Interviewer: A histidine on one helix of our target, an acyl carrier protein, is surrounded by side chains from the starting nanobody.

The target sequence is: MPNPEPPDSAPPLDPALVAIVVEVAGAPPGWARHVTPDARLDGDLLLDEVELAVLAERLRERFGPAVDLAGLRAGLGLAALEALTVADLQRLLPEEGAR

The starting nanobody is: ELQLVESGGGLVQAGGSLTVSCAASGDILNIFLMGWSRQAPGKERELVAEISNAGTKIYADTVKGRFTISRDNAKNTLYLQMNSLKPEDTAMYYCAALQKVNGQWPDHWGQGTQVTVSG

Predicted complex (target, then binder):
């Protein structure tokens, strides 16, 4: 089974999303090559709580108030928070035509 | 402090194989990326291969298909398996790591191990 559902669960990452993640991390050139859909924000990209709060604000500023990473995180237990990936951020973004 | 020590370099005939290793010790927390770079006499240092803590691997075009990077997290050791070696692969091979320390991203480098491909 190559690439099982759900639909649109693995679209290409929005370049604007990747750029924001890189800016928030403050990381050197080349780091962006490793921002992949299945990379965990905590364990793989090593983003801390302060950086995640900044990320939440930057996503809302760029993609609109409906993008609410802070609200998502507030509703999750520790295990689910540690499991969040870049693909999960992508899923918060508005549809291609809605933005 | 994170320390990186390379080993396994040497003289090998063209077409041969060699594995170089890099042992990481000291402050080994929050290593994001490890990799190999090389520098031949009179040339700039160039990236050969790198592997992230998520397991994503990237290779220079000049080595793709011939070299394999891997990491043994239990031993904190990075490897580069080099097959089908050419005289052009002759260089000092350096291990490097990108670490996150106090919100900063310091680079760490080993002293290098020499690989010489004859023939």
């Amino acid at each position: 089974m190559p690439n099982p559902e759900p639909p649109d669960s693995a679209p290409p990452l929005d370049p604007a999303l990747v750029a924001i993640v890189v800016e928030v991390a403050g990381a050197p050139p080349g780091w962006a090559r490793h921002v992949t859909p299945d990379a965990r924000l905590d364990g793989d990209l090593l983003l801390d709580e302060v950086e995640l709060a900044v990320l939440a604000e930057r996503l809302r500023e760029r993609f609109g108030p409906a993008v609410d990473l802070a609200g998502l995180r507030a509703g999750l237990g520790l295990a689910a928070l540690e499991a969040l990936t870049v693909a999960d951020l992508q899923r918060l973004l508005p549809e291609e035509g809605a933005r | 402090e994170l320390q990186l020590v390379e080993s396994g370099g040497g003289l090998v005939q063209a077409g041969g194989s060699l594995t170089v290793s890099c042992a990481a010790s000291g402050d080994i927390l929050n290593i994001f990326l490890m990799g190999w770079s090389r520098q031949a006499p009179g040339k700039e240092r160039e990236l050969v291969a790198e592997i992230s803590n998520a397991g994503t691997k990237i290779y220079a075009d000049t080595v793709k298909g011939r070299f394999t990077i891997s990491r043994d997290n239990a031993k904190n050791t990075l490897y580069l398996q080099m097959n089908s070696l050419k005289p052009e692969d002759t260089a000092m091979y350096y291990c490097a790591a990108l670490q996150k320390v106090n919100g900063q991203w310091p680079d760490h480098w080993g002293q290098g191990t020499q690989v010489t491909v004859s023939g």

How do the two meet?

Designer: That histidine is target H34, numbering sequentially along each chain rather than by an antibody scheme. Binder F32 and L33 in CDR1 touch it, as do E50, S52 and I58 in CDR2. CDR3 reaches target A25, A27, P28, W31, L46 and E51. All structures here are predicted, and the binding outcomes are computed from them, not measured. Each variant is compared with the reference, the best design so far.

Interviewer: What does T56H do in the binder's CDR2?

Designer: Predicted binding is improved. Threonine only grazes target H34 and T36, whereas histidine rests against both and hydrogen-bonds to H34. The larger polar ring probably bridges a gap that threonine leaves open. H56 is carried forward in the new reference.

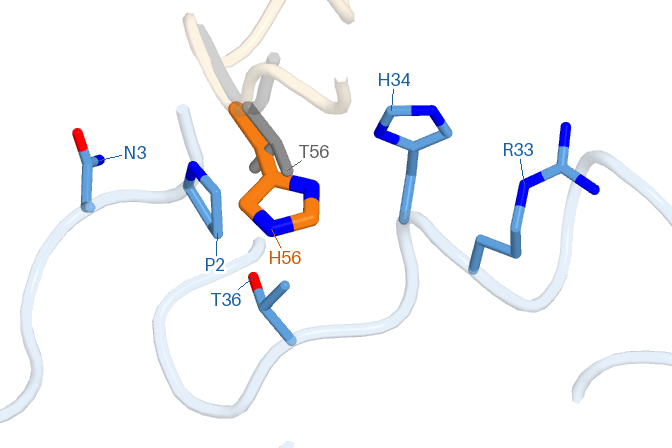
T56H beside target R33, H34 and T36, with the old side chain gray, the new one orange and target residues blue. In every panel, a dashed line is a polar contact in that particular model; the text follows the consensus of the predictions, so the two can differ.

Interviewer: What about L33R/H56T/K57I/D107Y, across all three CDRs?

Designer: Predicted binding is much weaker. Arginine at binder position 33 merely brushes target H34, where leucine packed. The return to T56 gives up a hydrogen bond, and binder I58 also loses H34. Positions 57 and 107 have no steady contact before or after. A looser hold on H34 is plausible, but no single substitution can be blamed.

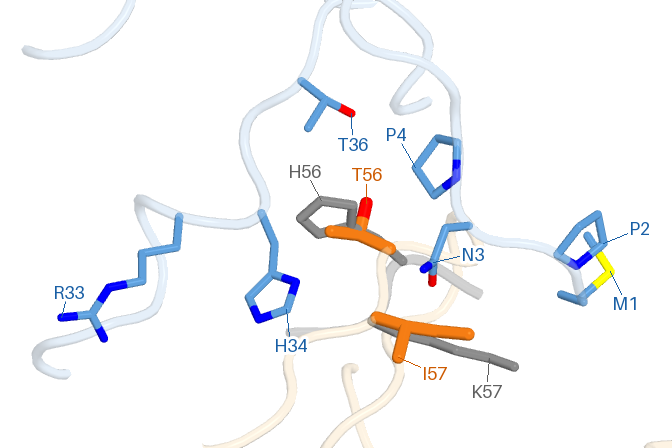
H56T and K57I near target R33, H34 and T36.

Interviewer: And K100E in CDR3?

Designer: It is predicted to be strongly deleterious. Lysine forms a salt bridge with target E51, lies against L46 and hydrogen-bonds to that residue's backbone. The variant cannot be placed reliably, but glutamate would presumably replace attraction to E51 with repulsion.

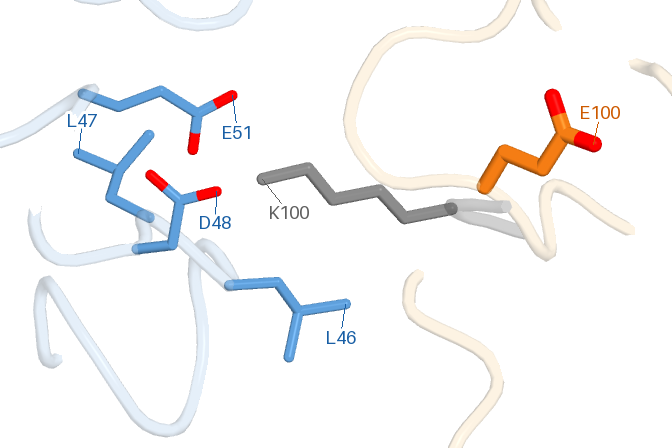
K100E overlaid on the reference pose, with target L46, D48 and E51.

Interviewer: How does H56L fare?

Designer: This variant is predicted to bind more weakly. Leucine still touches target H34 but cannot hydrogen-bond to it, and the T36 contact disappears. Hydrophobic bulk alone seems a poor replacement for histidine beside these polar residues.

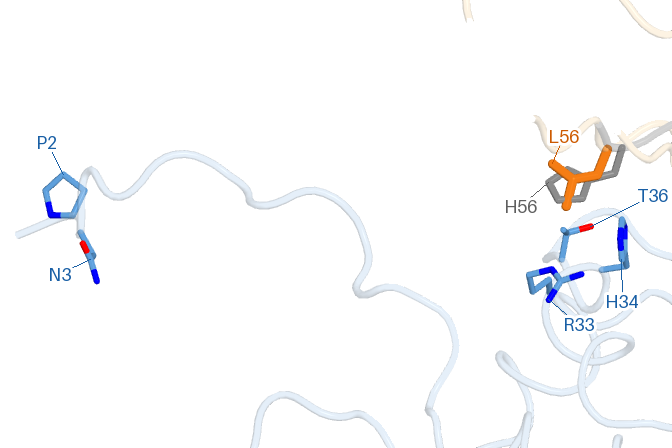
H56L beside target R33, H34 and T36.

Interviewer: What happens with E50K in CDR2?

Designer: Predicted binding is sharply reduced. Glutamate pairs with the positive charge of target R33 and hydrogen-bonds to H34. Lysine would bring a like charge toward that arginine, a likely explanation, although the variant's own pose is uncertain.

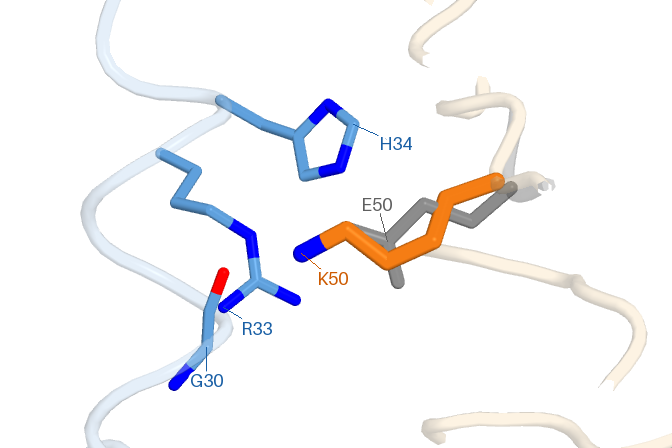
E50K overlaid on the reference pose, with target G30, R33 and H34.

Interviewer: And L33P/H56T/G103R/Q104P?

Designer: Binding is predicted to be far weaker, and no dependable arrangement emerges. Binder L33 and H56 both contact target H34 in the reference, while G103 and Q104 in CDR3 have no steady partner. The prolines could also distort their loops, but these effects cannot be separated.

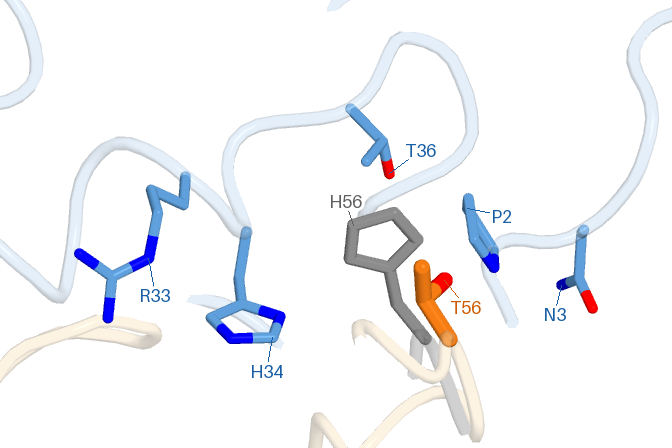
H56T overlaid on the reference pose, with target R33, H34 and T36.

Interviewer: What comes of F32Y/S52R/N53R/Y59S, in CDR1 and CDR2?

Designer: The combination is predicted to be highly deleterious. In the reference, binder F32 nestles among target W31, H34, D44 and L45. Binder S52 touches H34, N53 hydrogen-bonds to the target backbone at G43 and D44, and Y59 makes no lasting contact. Two long arginines might crowd this region, but without a trustworthy pose that remains conjecture.

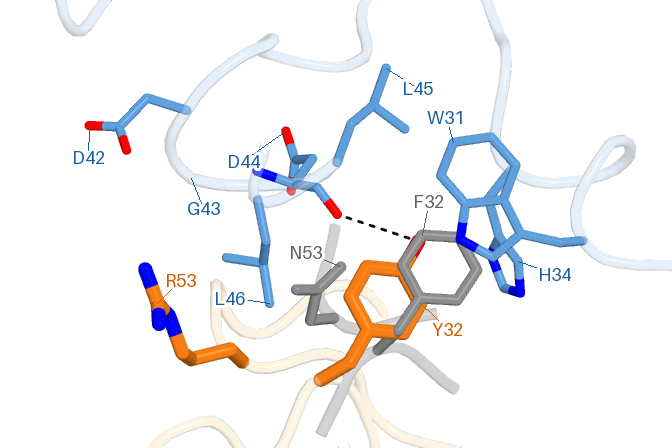
N53R and F32Y near target W31, H34, G43, D44 and L45.

Interviewer: What does L33K do alone?

Designer: It makes predicted binding much weaker. Leucine's packing against target H34 gives way to a positive charge close to target R33. Binder S52 and H56 lose their contacts with H34 too, although F32 gains target L46. Repulsion at one position appears to unsettle its neighbours.

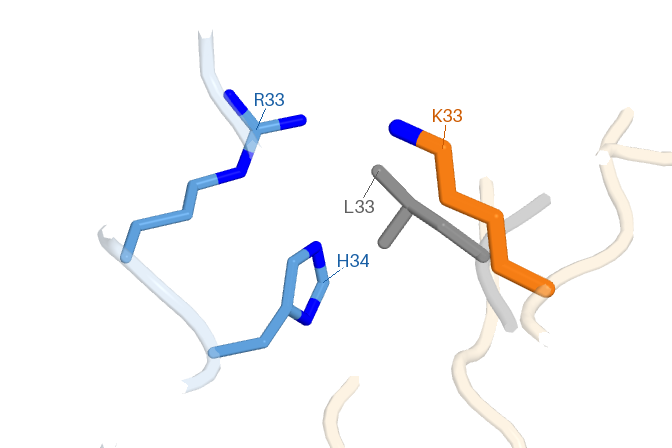
Binder L33K beside target R33 and H34.

Interviewer: How about W105R in CDR3?

Designer: Predicted binding is greatly reduced. Tryptophan covers target A27, P28 and W31 and hydrogen-bonds to the A25 backbone. Arginine keeps that bond, adds others to the L45 and L46 backbone, and forms a salt bridge with E51, but leaves P28 and W31. Binder F32 also loses target H34 and L45. The added polar contacts apparently cannot repay the lost packing.

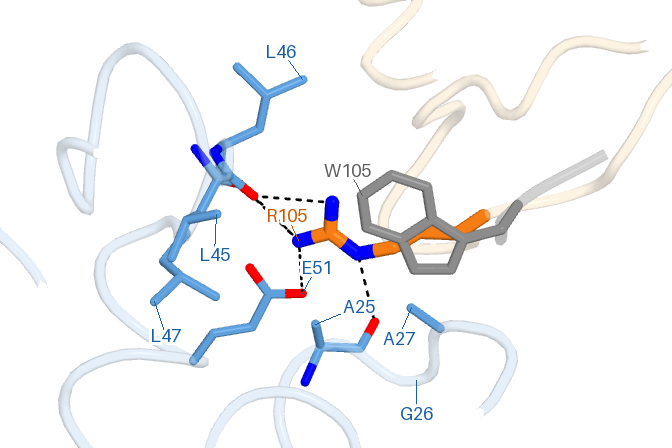
W105R with target A25, A27, L45, L46 and E51.

Interviewer: And W105V?

Designer: The variant is predicted to bind far more weakly, with its placement unresolved. Valine is hydrophobic, but probably too short to span target A27, P28 and W31, and its side chain has no hydrogen-bond donor for the A25 backbone.

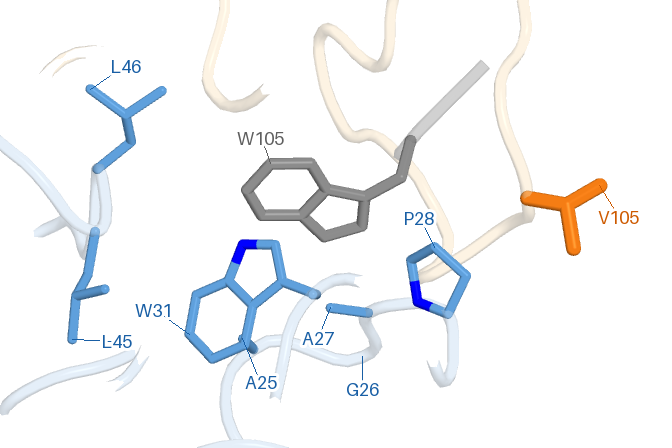
W105V overlaid on the reference pose, with target A25, A27, P28 and W31.

Interviewer: What about A54T/I58T/Y59K/L98F, in CDR2 and CDR3?

Designer: Predicted binding is far weaker. Three packing residues change together: binder A54 against target D44, I58 against target R33 and H34, and L98 against target P28. Binder Y59 has no stable partner. The new contacts cannot be read with confidence, so the cause stays open.

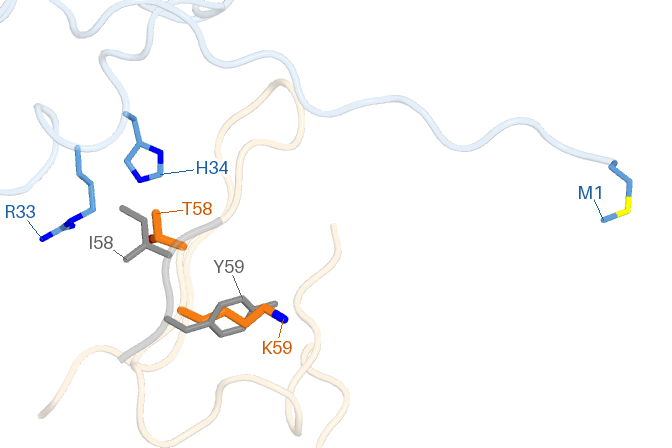
I58T and Y59K near target M1, R33 and H34.

Interviewer: What does L33Y do?

Designer: It is predicted to be beneficial. Tyrosine lies against target H34 as leucine did, while binder H56 loses its packing there, so the contacts alone do not explain the gain. An aromatic ring may fit the histidine better, without the charge of lysine or arginine. The reference now carries L33Y/T56H.

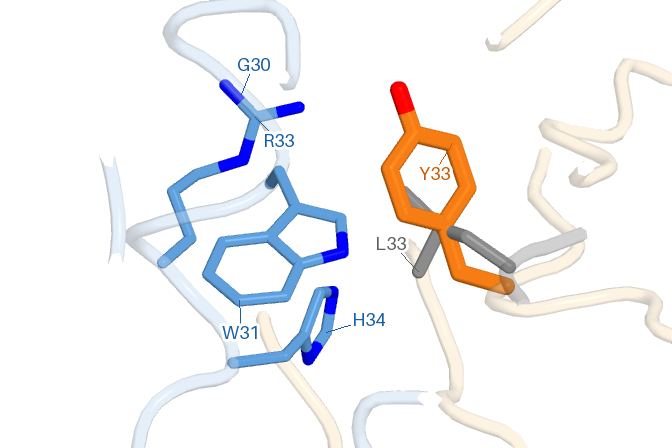
Binder L33Y beside target G30, W31, R33 and H34.

Interviewer: And L98Y in CDR3?

Designer: Predicted binding is much reduced. Leucine touches target P28 and W31 in this reference, whereas tyrosine keeps only P28. The longer, flatter side chain may fit this nonpolar spot poorly, though the contact change is modest for so large an effect.

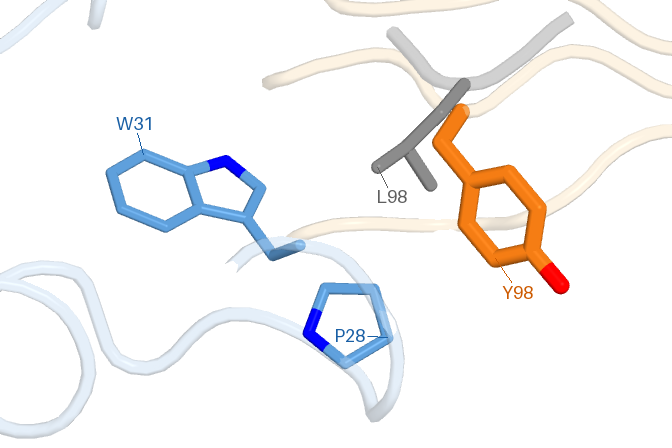
L98Y beside target P28 and W31.

Interviewer: How does F32V fare in CDR1?

Designer: Weaker binding is predicted. Valine keeps target W31 and picks up L46, but gives up H34, D44 and L45. Binder Y33 and W105 gain contacts nearby, while L98 loses target W31. That rearrangement seems insufficient to replace a ring spanning both the helix and the adjoining loop.

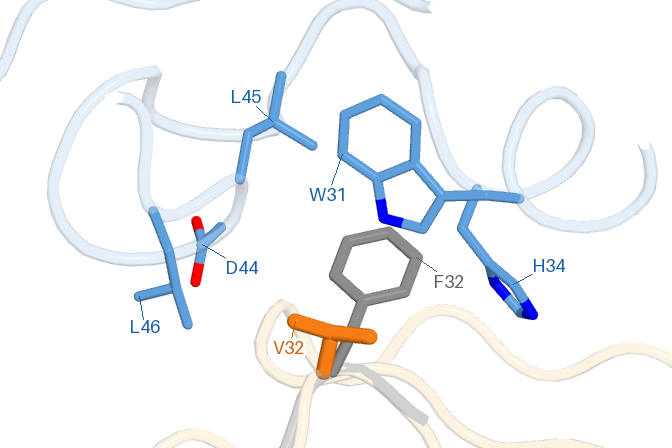
F32V among target W31, H34, D44, L45 and L46.

Interviewer: What happens with Y33A?

Designer: Predicted binding is reduced. Alanine scarcely reaches target H34, where tyrosine sits snugly. Taken with the leucine and lysine results, this suggests that the position benefits from a side chain both sizeable and uncharged.

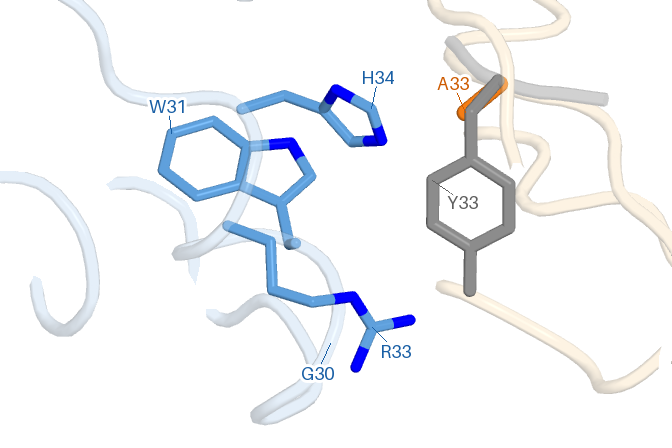
Binder Y33A beside target W31, R33 and H34.

Interviewer: And W105Y?

Designer: This variant is predicted to bind much more weakly. Tyrosine retains the hydrogen bond to the target A25 backbone and the packing with A27, P28 and W31. It adds packing with A25 and G26 but misses L46, which tryptophan reaches in this reference. Such similar contacts hardly explain the drop; perhaps tryptophan's broader double ring fills the space better.

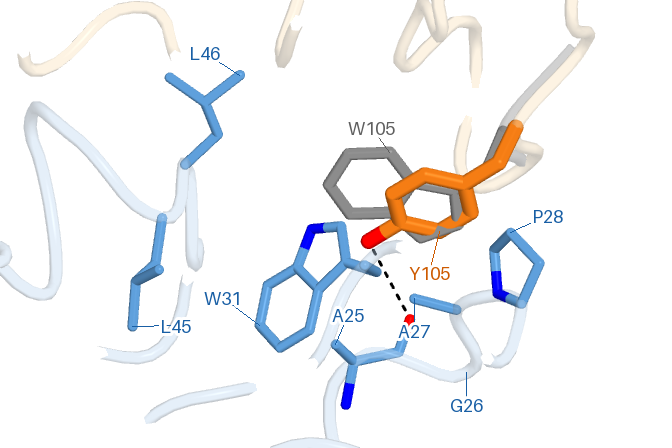
W105Y with target A25, G26, A27, P28, W31 and L46.

Interviewer: What comes of F32R/E50R/S52F/W105L?

Designer: Together they are predicted to be severely deleterious, and the binding geometry is uncertain. The binder loses its rings at 32 and 105 and its acidic partner for target R33, while the small serine beside target H34 becomes bulky. Earlier single substitutions make positions 32, 50 and 105 suspects, without showing each one's share here.

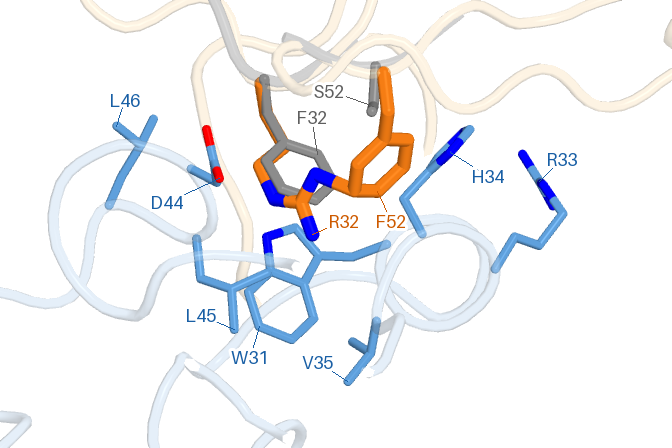
F32R and S52F overlaid on the reference pose, with target W31, H34, D44 and L45.

Interviewer: What about N30M/A54H/G103Y/Q104V?

Designer: This variant is predicted to bind more tightly. In CDR1, M30 settles against target L46, which asparagine only skimmed. In CDR2, H54 keeps alanine's contact with target D44, adds H34 and A39, and hydrogen-bonds to T36 and the H34 backbone. In CDR3, Y103 lies against target D48 and E51 and hydrogen-bonds to D48, where glycine had no steady contact. Position 104 still has none, and binder L98 loses target W31. The larger side chains plausibly extend the interface with matching chemistry, though none can be credited individually. All four substitutions are kept.

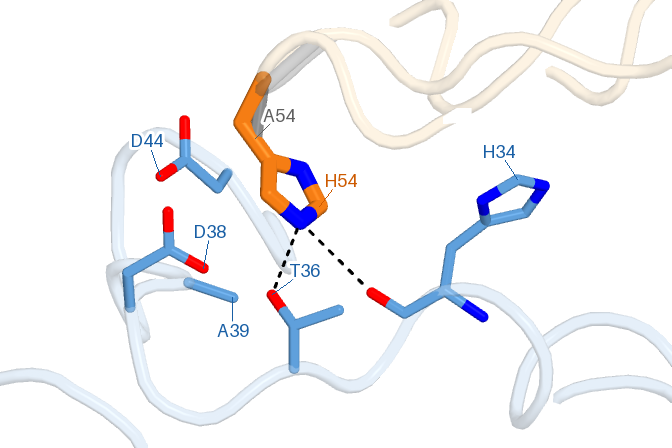
A54H with target H34, T36, D38, A39 and D44.

Interviewer: Which design is best overall?

Designer: The one carrying N30M/L33Y/A54H/T56H/G103Y/Q104V. Its predicted binding is much stronger than that of the starting nanobody, and its interface is modelled with confidence.

Its sequence is: ELQLVESGGGLVQAGGSLTVSCAASGDILMIFYMGWSRQAPGKERELVAEISNHGHKIYADTVKGRFTISRDNAKNTLYLQMNSLKPEDTAMYYCAALQKVNYVWPDHWGQGTQVTVSG

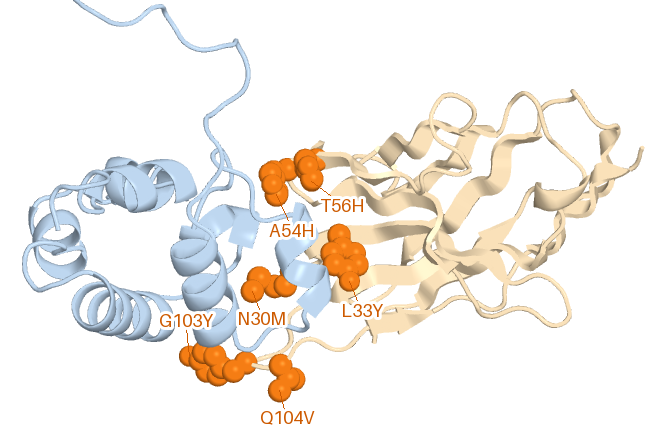
The whole final complex, with the target pale blue, the binder pale orange and side chains that differ from the start as orange spheres.

Interviewer: What does this target want from a binder?

Designer: The predictions favor enclosing target H34 with rings and hydrogen-bond partners. On the binder, that means aromatic F32 and Y33, histidine at 56, and glutamate at 50, which also pairs with target R33. Binder S52 and I58 complete that surround, and N53 holds the target D44 backbone, though none of those three is varied alone.

In CDR3, they favor tryptophan at 105 over target A27, P28 and W31, leucine at 98 beside target P28, and lysine at 100 opposite target E51. At the edges, binder M30, H54 and Y103 are favored as a group, along with V104, offering a nonpolar chain to target L46 and hydrogen-bonding rings to T36 and D48.

They disfavor positive charge at binder 33 or 50, negative charge at 100, small side chains at 32 or 33, leucine at 56 and tyrosine at 98. They also argue for leaving W105 in place: arginine with its extra polar contacts, hydrophobic valine and aromatic tyrosine all give much weaker predicted binding.